The starting design is a 71-residue minibinder that lies across a sulfotransferase-family protein from Paracoccaceae.

Target sequence: MTVILAKQKLSYIPVPKVACTSLKAFFFEVENGFPFRDFRTSGRPWWIHHFYPSIPFADQKLALMEEHTRIAVVRDPVRRLLSCYSNRVMHHKELSEKRAGPALAEADLPCDPDLSTFVQRLPDYCAAVASIWHHAMPMVEYLGRDPQFYTHLYKIEATPDMQADVQRLTGSKAELKRLQTGGPKFGIDRLNAQEIARLKDFYDEDYAIFGAYC

Starting binder: GEEEERELGRKEVKRMLEKLENHRKQSPYPDIYAAALSELQGADPADFEFVPEGEDDSEYFANEPDFFQDD

Here is the predicted structure of the unmutated complex.
């Protein structure tokens, strides 16, 4: 189930690479009154994403959210894509020979691409490797195309305001924590003008629908 | 002491596993939880440990559905 807090009448729809680990942990504490901690049972690990999976809008059960405070957080799509590359391609090695070799060979795509190649071939990598699509999928696929569906919509830089609003609405004392994801941090300066234009085209609906919040 | 801290941790883990089982039973997304079904049935809160700071289990999770891999 995505983040649906029935007792609090509050829903949050996660988007990968938009602080979702930190936000899911925050809403876990709002719901349960104690902080989430990663744990194992007889060596089998469990983490926050098992409790609150990230689900595209088309698969959401919207009837469960009808009377809820409905929250989303958005991020500049080019910056979001840089986080996807850093975390999924570099840190997790999801485009390595070990992880994706047969699929990449079938699609005639290089393993372990540099950032320029990844951006140039982004639609092809998304089609070949489902995990890349999951993390690079435009935000409109997770959030839908009607921003009026959300009662509260925040840019990622404004999550302290989201925290204050949720604390007021629910009475919770939960605080949002900065959780670092793996991978190097890339600024926009790592992309040339053509690469930026290509990404803006790939994410054109995100900019059209959520651009006022980026 | 340590015995009380262990029991508190066990109770927290028990609550978390019960919430996950409730999500599985009541989820509008049954396919998402299908991979976890048998492992939830064998999950014993008495055998818990919290993951130490700085450790991760990302290689274990690499074989799970993408819905569980947002890190």
């Amino acid at each position: 189930m995505t983040v649906i807090l029935a007792k609090q009448k509050l829903s949050y729809i996660p988007v990968p690479k938009v602080a979702c680990t930190s936000l899911k942990a925050f809403f876990f504490e709002v719901e349960n009154g104690f902080p989430f901690r990663d744990f194992r049972t007889s060596g089998r690990p469990w983490w926050i994403h098992h409790f609150y999976p990230s689900i595209p809008f088309a698969d959401q059960k919207l009837a469960l959210m009808e009377e809820h405070t409905r929250i989303a957080v958005v991020r500049d799509p080019v910056r979001r894509l840089l986080s996807c590359y850093s975390n999924r391609v570099m840190h997790h090695k999801e485009l390595s020979e070990k992880r994706a070799g047969p699929a990449l060979a079938e699609a005639d795509l290089p393993c372990d691409p540099d950032l320029s190649t990844f951006v140039q071939r982004l639609p092809d990598y998304c089609a070949a490797v489902a995990s890349i699509w999951h993390h690079a999928m435009p935000m409109v696929e997770y959030l839908g195309r009607d921003p009026q569906f959300y009662t509260h919509l925040y840019k990622i830089e404004a999550t302290p305001d989201m925290q204050a609003d949720v604390q007021r609405l629910t009475g919770s004392k939960a605080e949002l924590k900065r959780l670092q994801t793996g991978g190097p941090k890339f600024g926009i300066d790592r992309l040339n003008a053509q690469e930026i234009a290509r990404l803006k085209d790939f994410y054109d609906e995100d900019y059209a629908i959520f651009g006022a919040y980026c | 002491g340590e015995e009380e801290e262990r029991e508190l941790g066990r109770k927290e883990v028990k609550r978390m596993l019960e919430k996950l089982e409730n999500h599985r039973k009541q989820s509008p997304y049954p396919d998402i939880y299908a991979a976890a079904l048998s492992e939830l049935q064998g999950a014993d809160p008495a055998d818990f440990e919290f993951v130490p700071e700085g450790e991760d289990d990302s290689e274990y999770f690499a074989n799970e559905p993408d819905f569980f891999q947002d890190d």

The binder's first helix rests on an aromatic patch formed by target F28, F34, F36, F39 and F51. A short strand pairs with the target backbone around R40, the third helix covers target P45 to W47, and an acidic tail reaches target K24 and R88. All structures and outcomes here are model predictions, and experiments might show different effects on binding.

## Candidate 1

The paired tail mutations F67->L and F68->V are predicted to be severely damaging. Binder F68 lies against target H50 and P53 and makes a backbone hydrogen bond to W47, whereas the smaller valine only grazes H49. Position 67 also loses its backbone bond to target S54, suggesting a loosened tail.

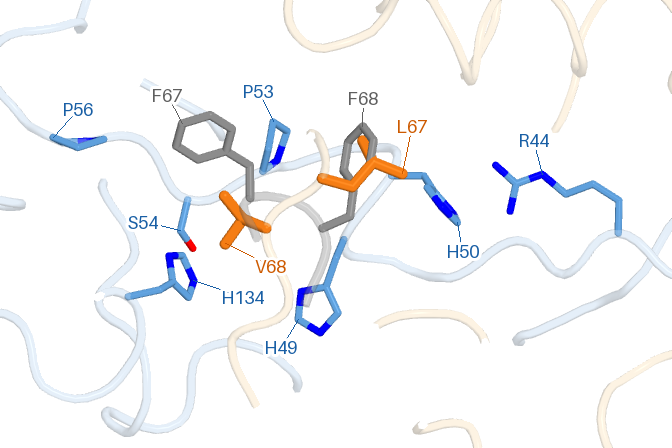
F67->L and F68->V near target H49, H50, P53 and S54, with old side chains gray, new ones orange and target residues blue. Here and below, any dashes link polar atoms that lie close in one sampled model; the discussion ignores those that don't recur across predictions.

## Candidate 2

With F67->L alone, the design is predicted to bind more weakly than the start. Leucine touches target P53 but gives up the backbone bond to S54. The milder penalty implies that F68->V adds to the damage in candidate 1.

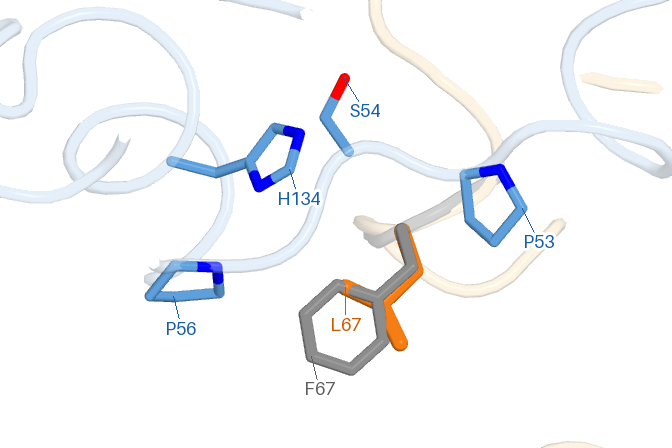
F67->L beside target P53, S54 and P56.

## Candidate 3

Combining Y29->E with D71->Q is predicted to weaken binding greatly. In the start, the loop tyrosine nestles among target M1, I55 and D59 to K61, while the terminal aspartate meets target W47, H49 and R88. The variant cannot be placed reliably, so contacts cannot apportion the loss.

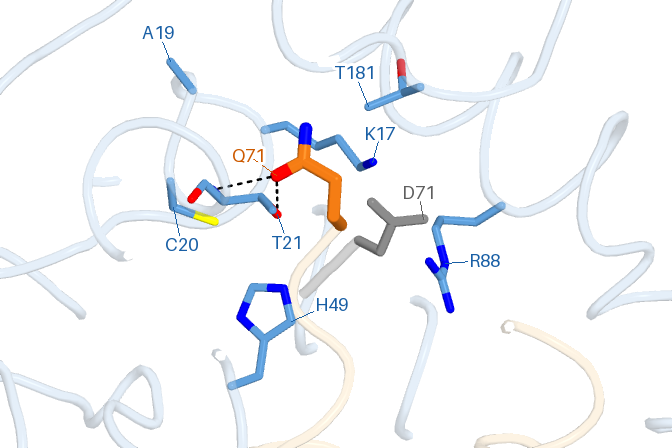
D71->Q with target K17, H49 and R88.

## Candidate 4

A43->Q and E64->W, both in loops, are predicted to be highly damaging. Tryptophan still touches target R44 and H50 but forfeits the glutamate's salt bridge and hydrogen bond to them, a plausible cost. Glutamine also loosens the alanine's contact with target T41, so either mutation may contribute.

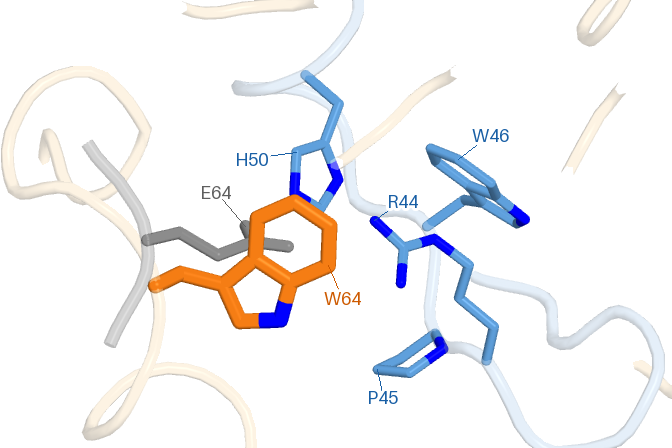
E64->W next to target R44 and H50.

## Candidate 5

Much weaker binding is predicted for Y29->H with E39->I. Histidine offers a smaller ring at the site where tyrosine hydrogen-bonds to target D59, Q60 and K61, and isoleucine in the second helix cannot keep the salt bridge to target R44. These explanations are tentative, because the variant's placement is uncertain.

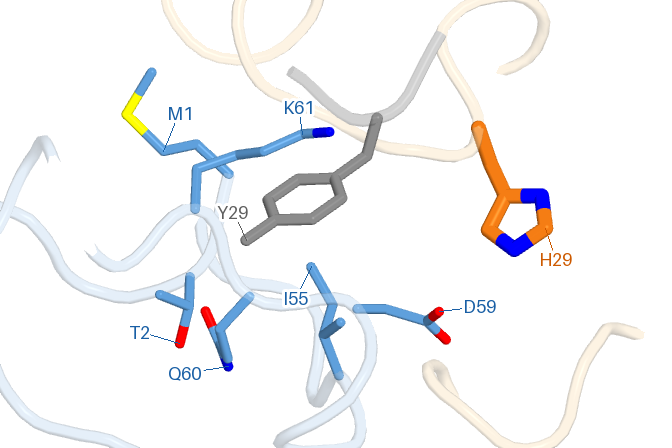
Y29->H, laid onto the earlier pose, near target D59, Q60 and K61.

## Candidate 6

Together, Y29->T and D66->Y are predicted to be damaging. The short threonine holds no lasting contact, and the bulky new tyrosine only brushes target H134, where aspartate fits against both S131 and H134. Each replacement of binder Y29 has fared poorly, though always alongside another mutation.

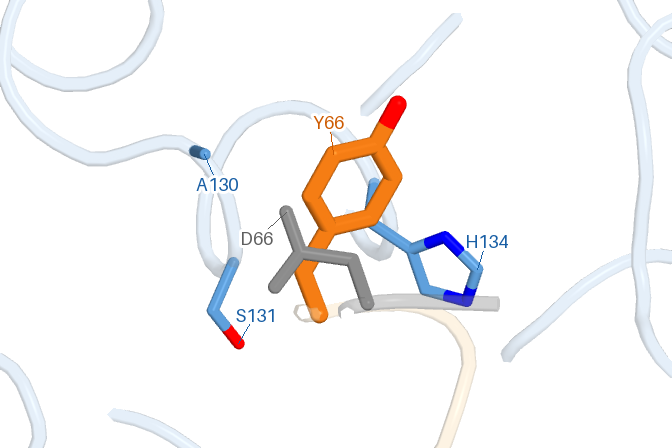
D66->Y near target A130, S131 and H134.

## Candidate 7

The single mutation M16->Y is predicted to weaken binding sharply. The flexible methionine sits at the centre of the target's aromatic patch. Tyrosine keeps most of those contacts but loses target F34, while binder V13 and L17 part from target F39. A rigid, larger ring probably disturbs the seating of the first helix.

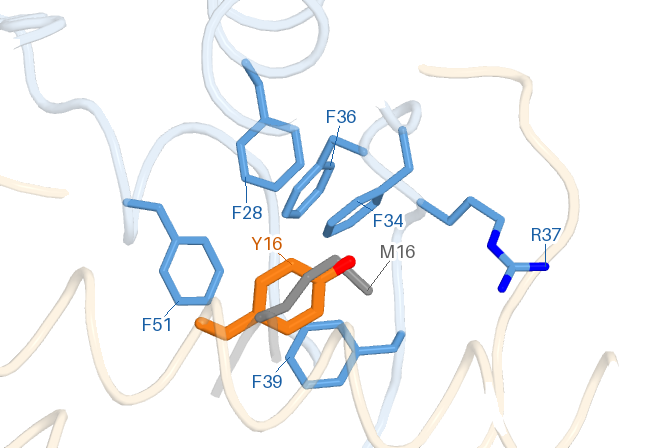
M16->Y among target F28, F34, F36, F39 and F51.

## Candidate 8

D47->N is predicted to be damaging, leaving the start as the running best. The loop aspartate hydrogen-bonds to target S42, whereas asparagine merely skims R40 to S42. Since the two are similar in size, the charged carboxylate may be the better acceptor here.

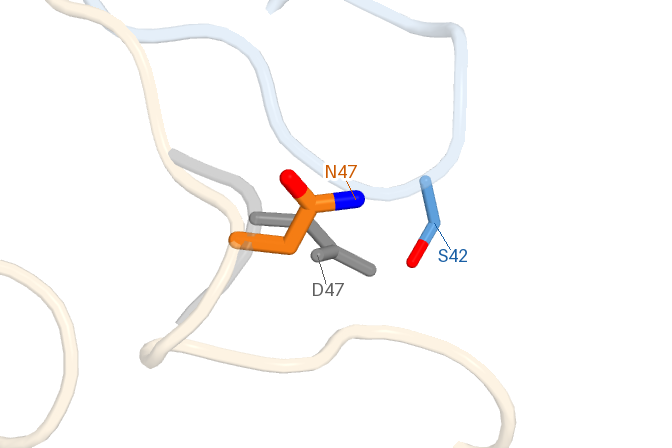
D47->N beside target S42.

## Candidate 9

With E12->L and F50->W, the design is predicted to bind more tightly and becomes the running best. Leucine trades a salt bridge with target R37 for wider contact across F28, F34, F36 and F39, while binder E5 takes over the bridge. In the strand, tryptophan keeps the phenylalanine's partners, target R37 and F39. Better hydrophobic coverage is a likely explanation, although neither mutation is tested alone.

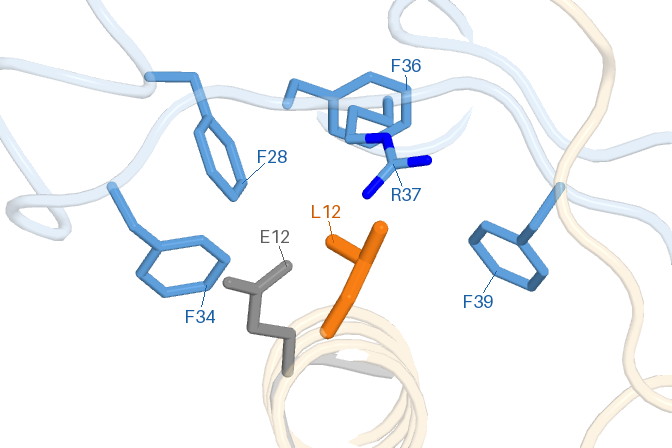
E12->L among target F28, F34, F36, R37 and F39.

## Candidate 10

K19->R with E55->L is predicted to be tolerated, but is not carried forward. Arginine stays against target F51 without the lysine's salt bridge to E31, and leucine loses the glutamate's bridge to target R40. These charge pairs appear dispensable, perhaps because water competes for them.

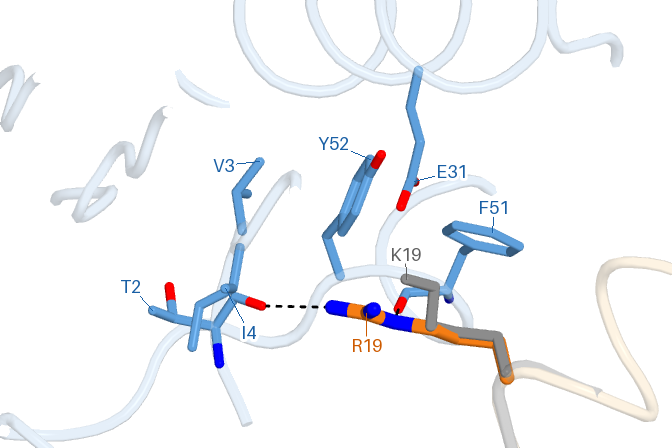
K19->R near target E31, F51 and Y52.

## Candidate 11

Predicted binding is essentially unchanged by F68->H and D70->T, and the running best stands. Position 68 moves from target W47, H50 and P53 to P56 and D59, and threonine loses the aspartate's contacts, including a salt bridge to target K24. The binder shifts as well, bringing its M16 and L20 against target W46, which may compensate.

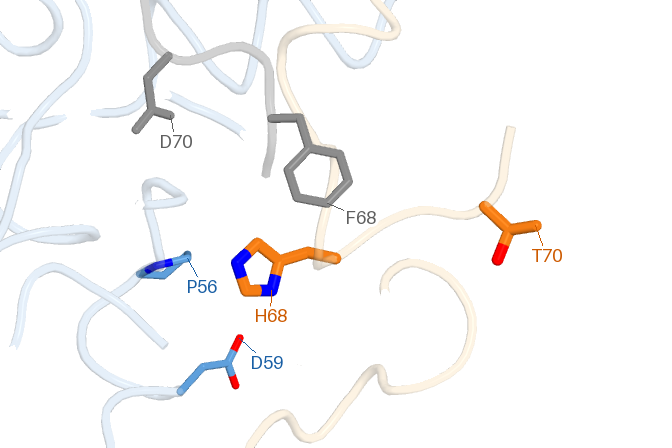
F68->H and D70->T with target P56 and D59, the old binder laid onto the new pose.

## Candidate 12

Q26->N with F67->L is predicted to be advantageous, and both enter the running best. At the end of the first helix, asparagine keeps the backbone hydrogen bond to target K61 but no longer leans on M1 or K61. Position 67 moves from target I55 to P53, and binder D71 gains a salt bridge to target R88. Unlike in candidate 2, binder F67 already lacks its bond to target S54, so leucine may have less to lose. The gain could also come from Q26->N.

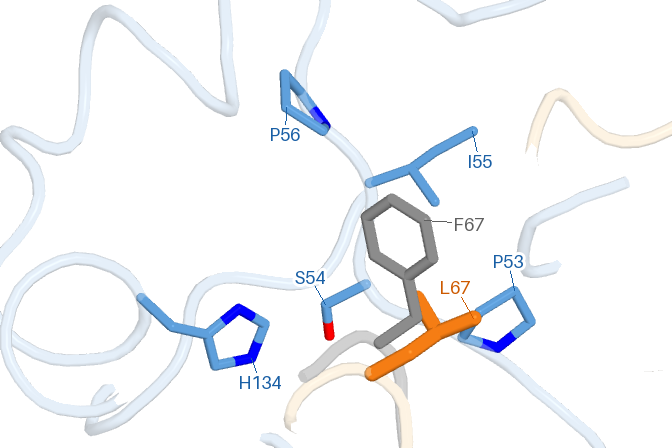
F67->L beside target P53, S54 and I55.

## Candidate 13

N26->V and Q69->T are predicted to be neutral and are not kept. Valine adds contact with target M1, and the backbone hydrogen bonds from these positions to target K61 and H135 survive. Such bonds need no particular side chain, which may explain the tolerance.

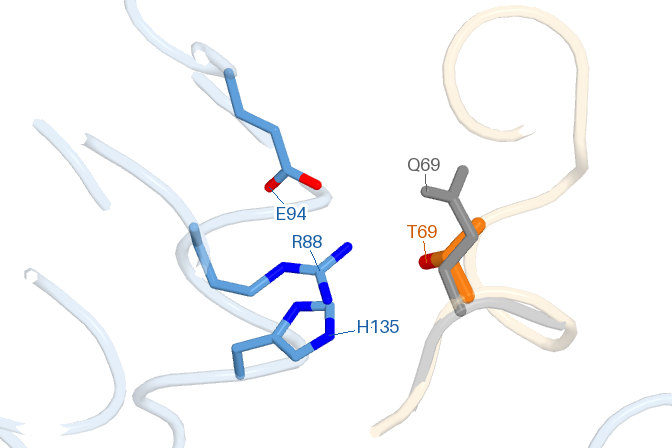
Q69->T near target R88, E94 and H135.

## Candidate 14

The first-helix mutations K11->R and M16->L are predicted to be tolerated, without displacing the running best. Arginine rests on target F34 as lysine does. Leucine retains target F39, H50 and F51 and exchanges F36 for W46. Set beside M16->Y, this suggests that aliphatic side chains suit the site better than a bulky polar ring.

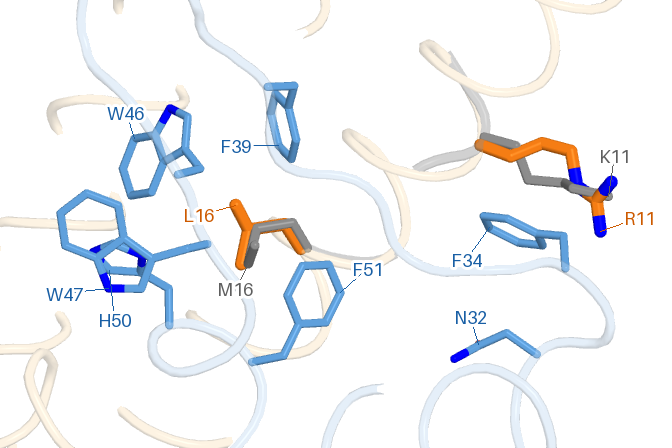
K11->R and M16->L with target F34, F39, W46 and F51.

## Candidate 15

Tighter binding is predicted for D57->I, which joins the running best. This third-helix position gives up a salt bridge to target R40, keeps P45, and adds D38 and W47. Neighbouring binder S58 also settles against target W47. Covering the proline and indole rings with a nonpolar side chain seems worth more than the charge pair.

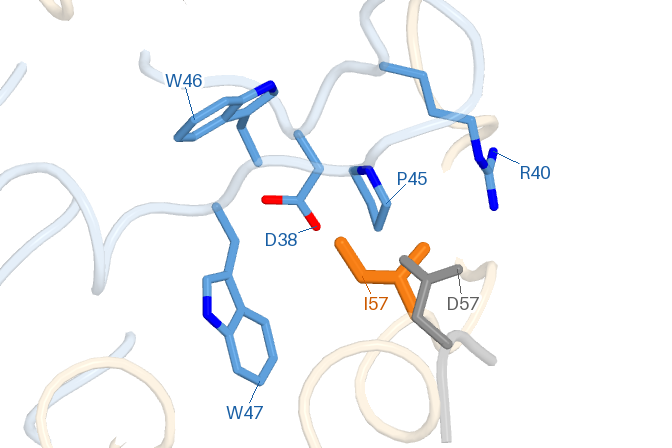
D57->I among target D38, R40, P45 and W47.

## Candidate 16

The design carrying R15->H and H23->I is predicted to bind more weakly and is set aside. At position 15, histidine keeps a hydrogen bond to target N32 but loses the salt bridge to E31. At position 23, isoleucine retains target P53, but its side chain cannot hydrogen-bond to the backbone of M1 or F51. Either polar loss along the first helix could be responsible.

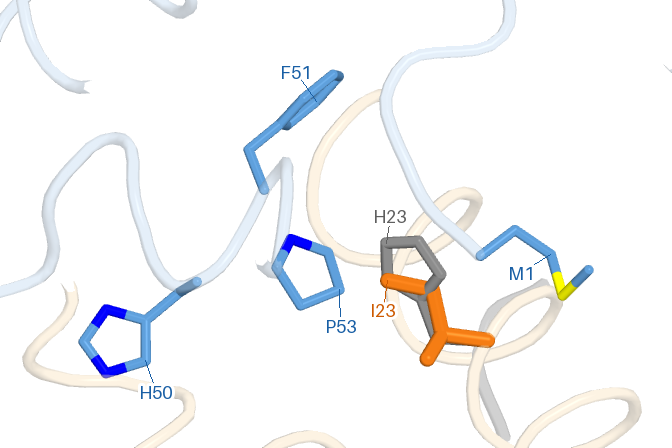
H23->I near target M1, F51 and P53.

## What the predictions favor

The best design overall is candidate 15, which carries E12->L, Q26->N, F50->W, D57->I and F67->L. Its interface is modelled with confidence, and it is predicted to bind much more tightly than the start.

Final binder: GEEEERELGRKLVKRMLEKLENHRKNSPYPDIYAAALSELQGADPADFEWVPEGEDISEYFANEPDLFQDD

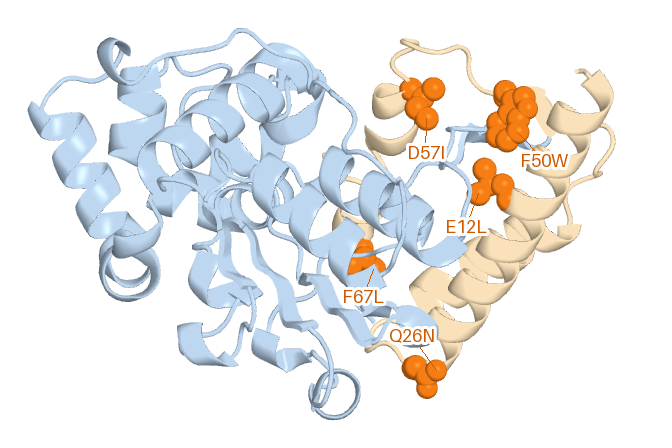
The final complex, with the target pale blue, the binder pale orange and side chains that differ from the start as orange spheres.

The predictions favor aliphatic side chains on the target's aromatic surfaces: leucine at binder position 12 and methionine or leucine at 16 for the phenylalanine patch, and isoleucine at 57 for target P45 and W47. An aromatic residue at binder position 50 covers target R37 and F39.

Around these surfaces, they favor keeping binder D47 for target S42. Paired mutations give less direct support for acids at binder positions 39 and 64 facing target R44, and for the hydrogen-bonding binder residues R15 and H23. Salt bridges to target R40 appear expendable.

Tyrosine at binder position 16 and asparagine at 47 are best avoided, as, probably, is valine at 68. Replacing binder Y29 looks risky in the starting design, although it holds no steady contact in the final one. Tail mutations such as F67->L need to be judged in the design that will carry them.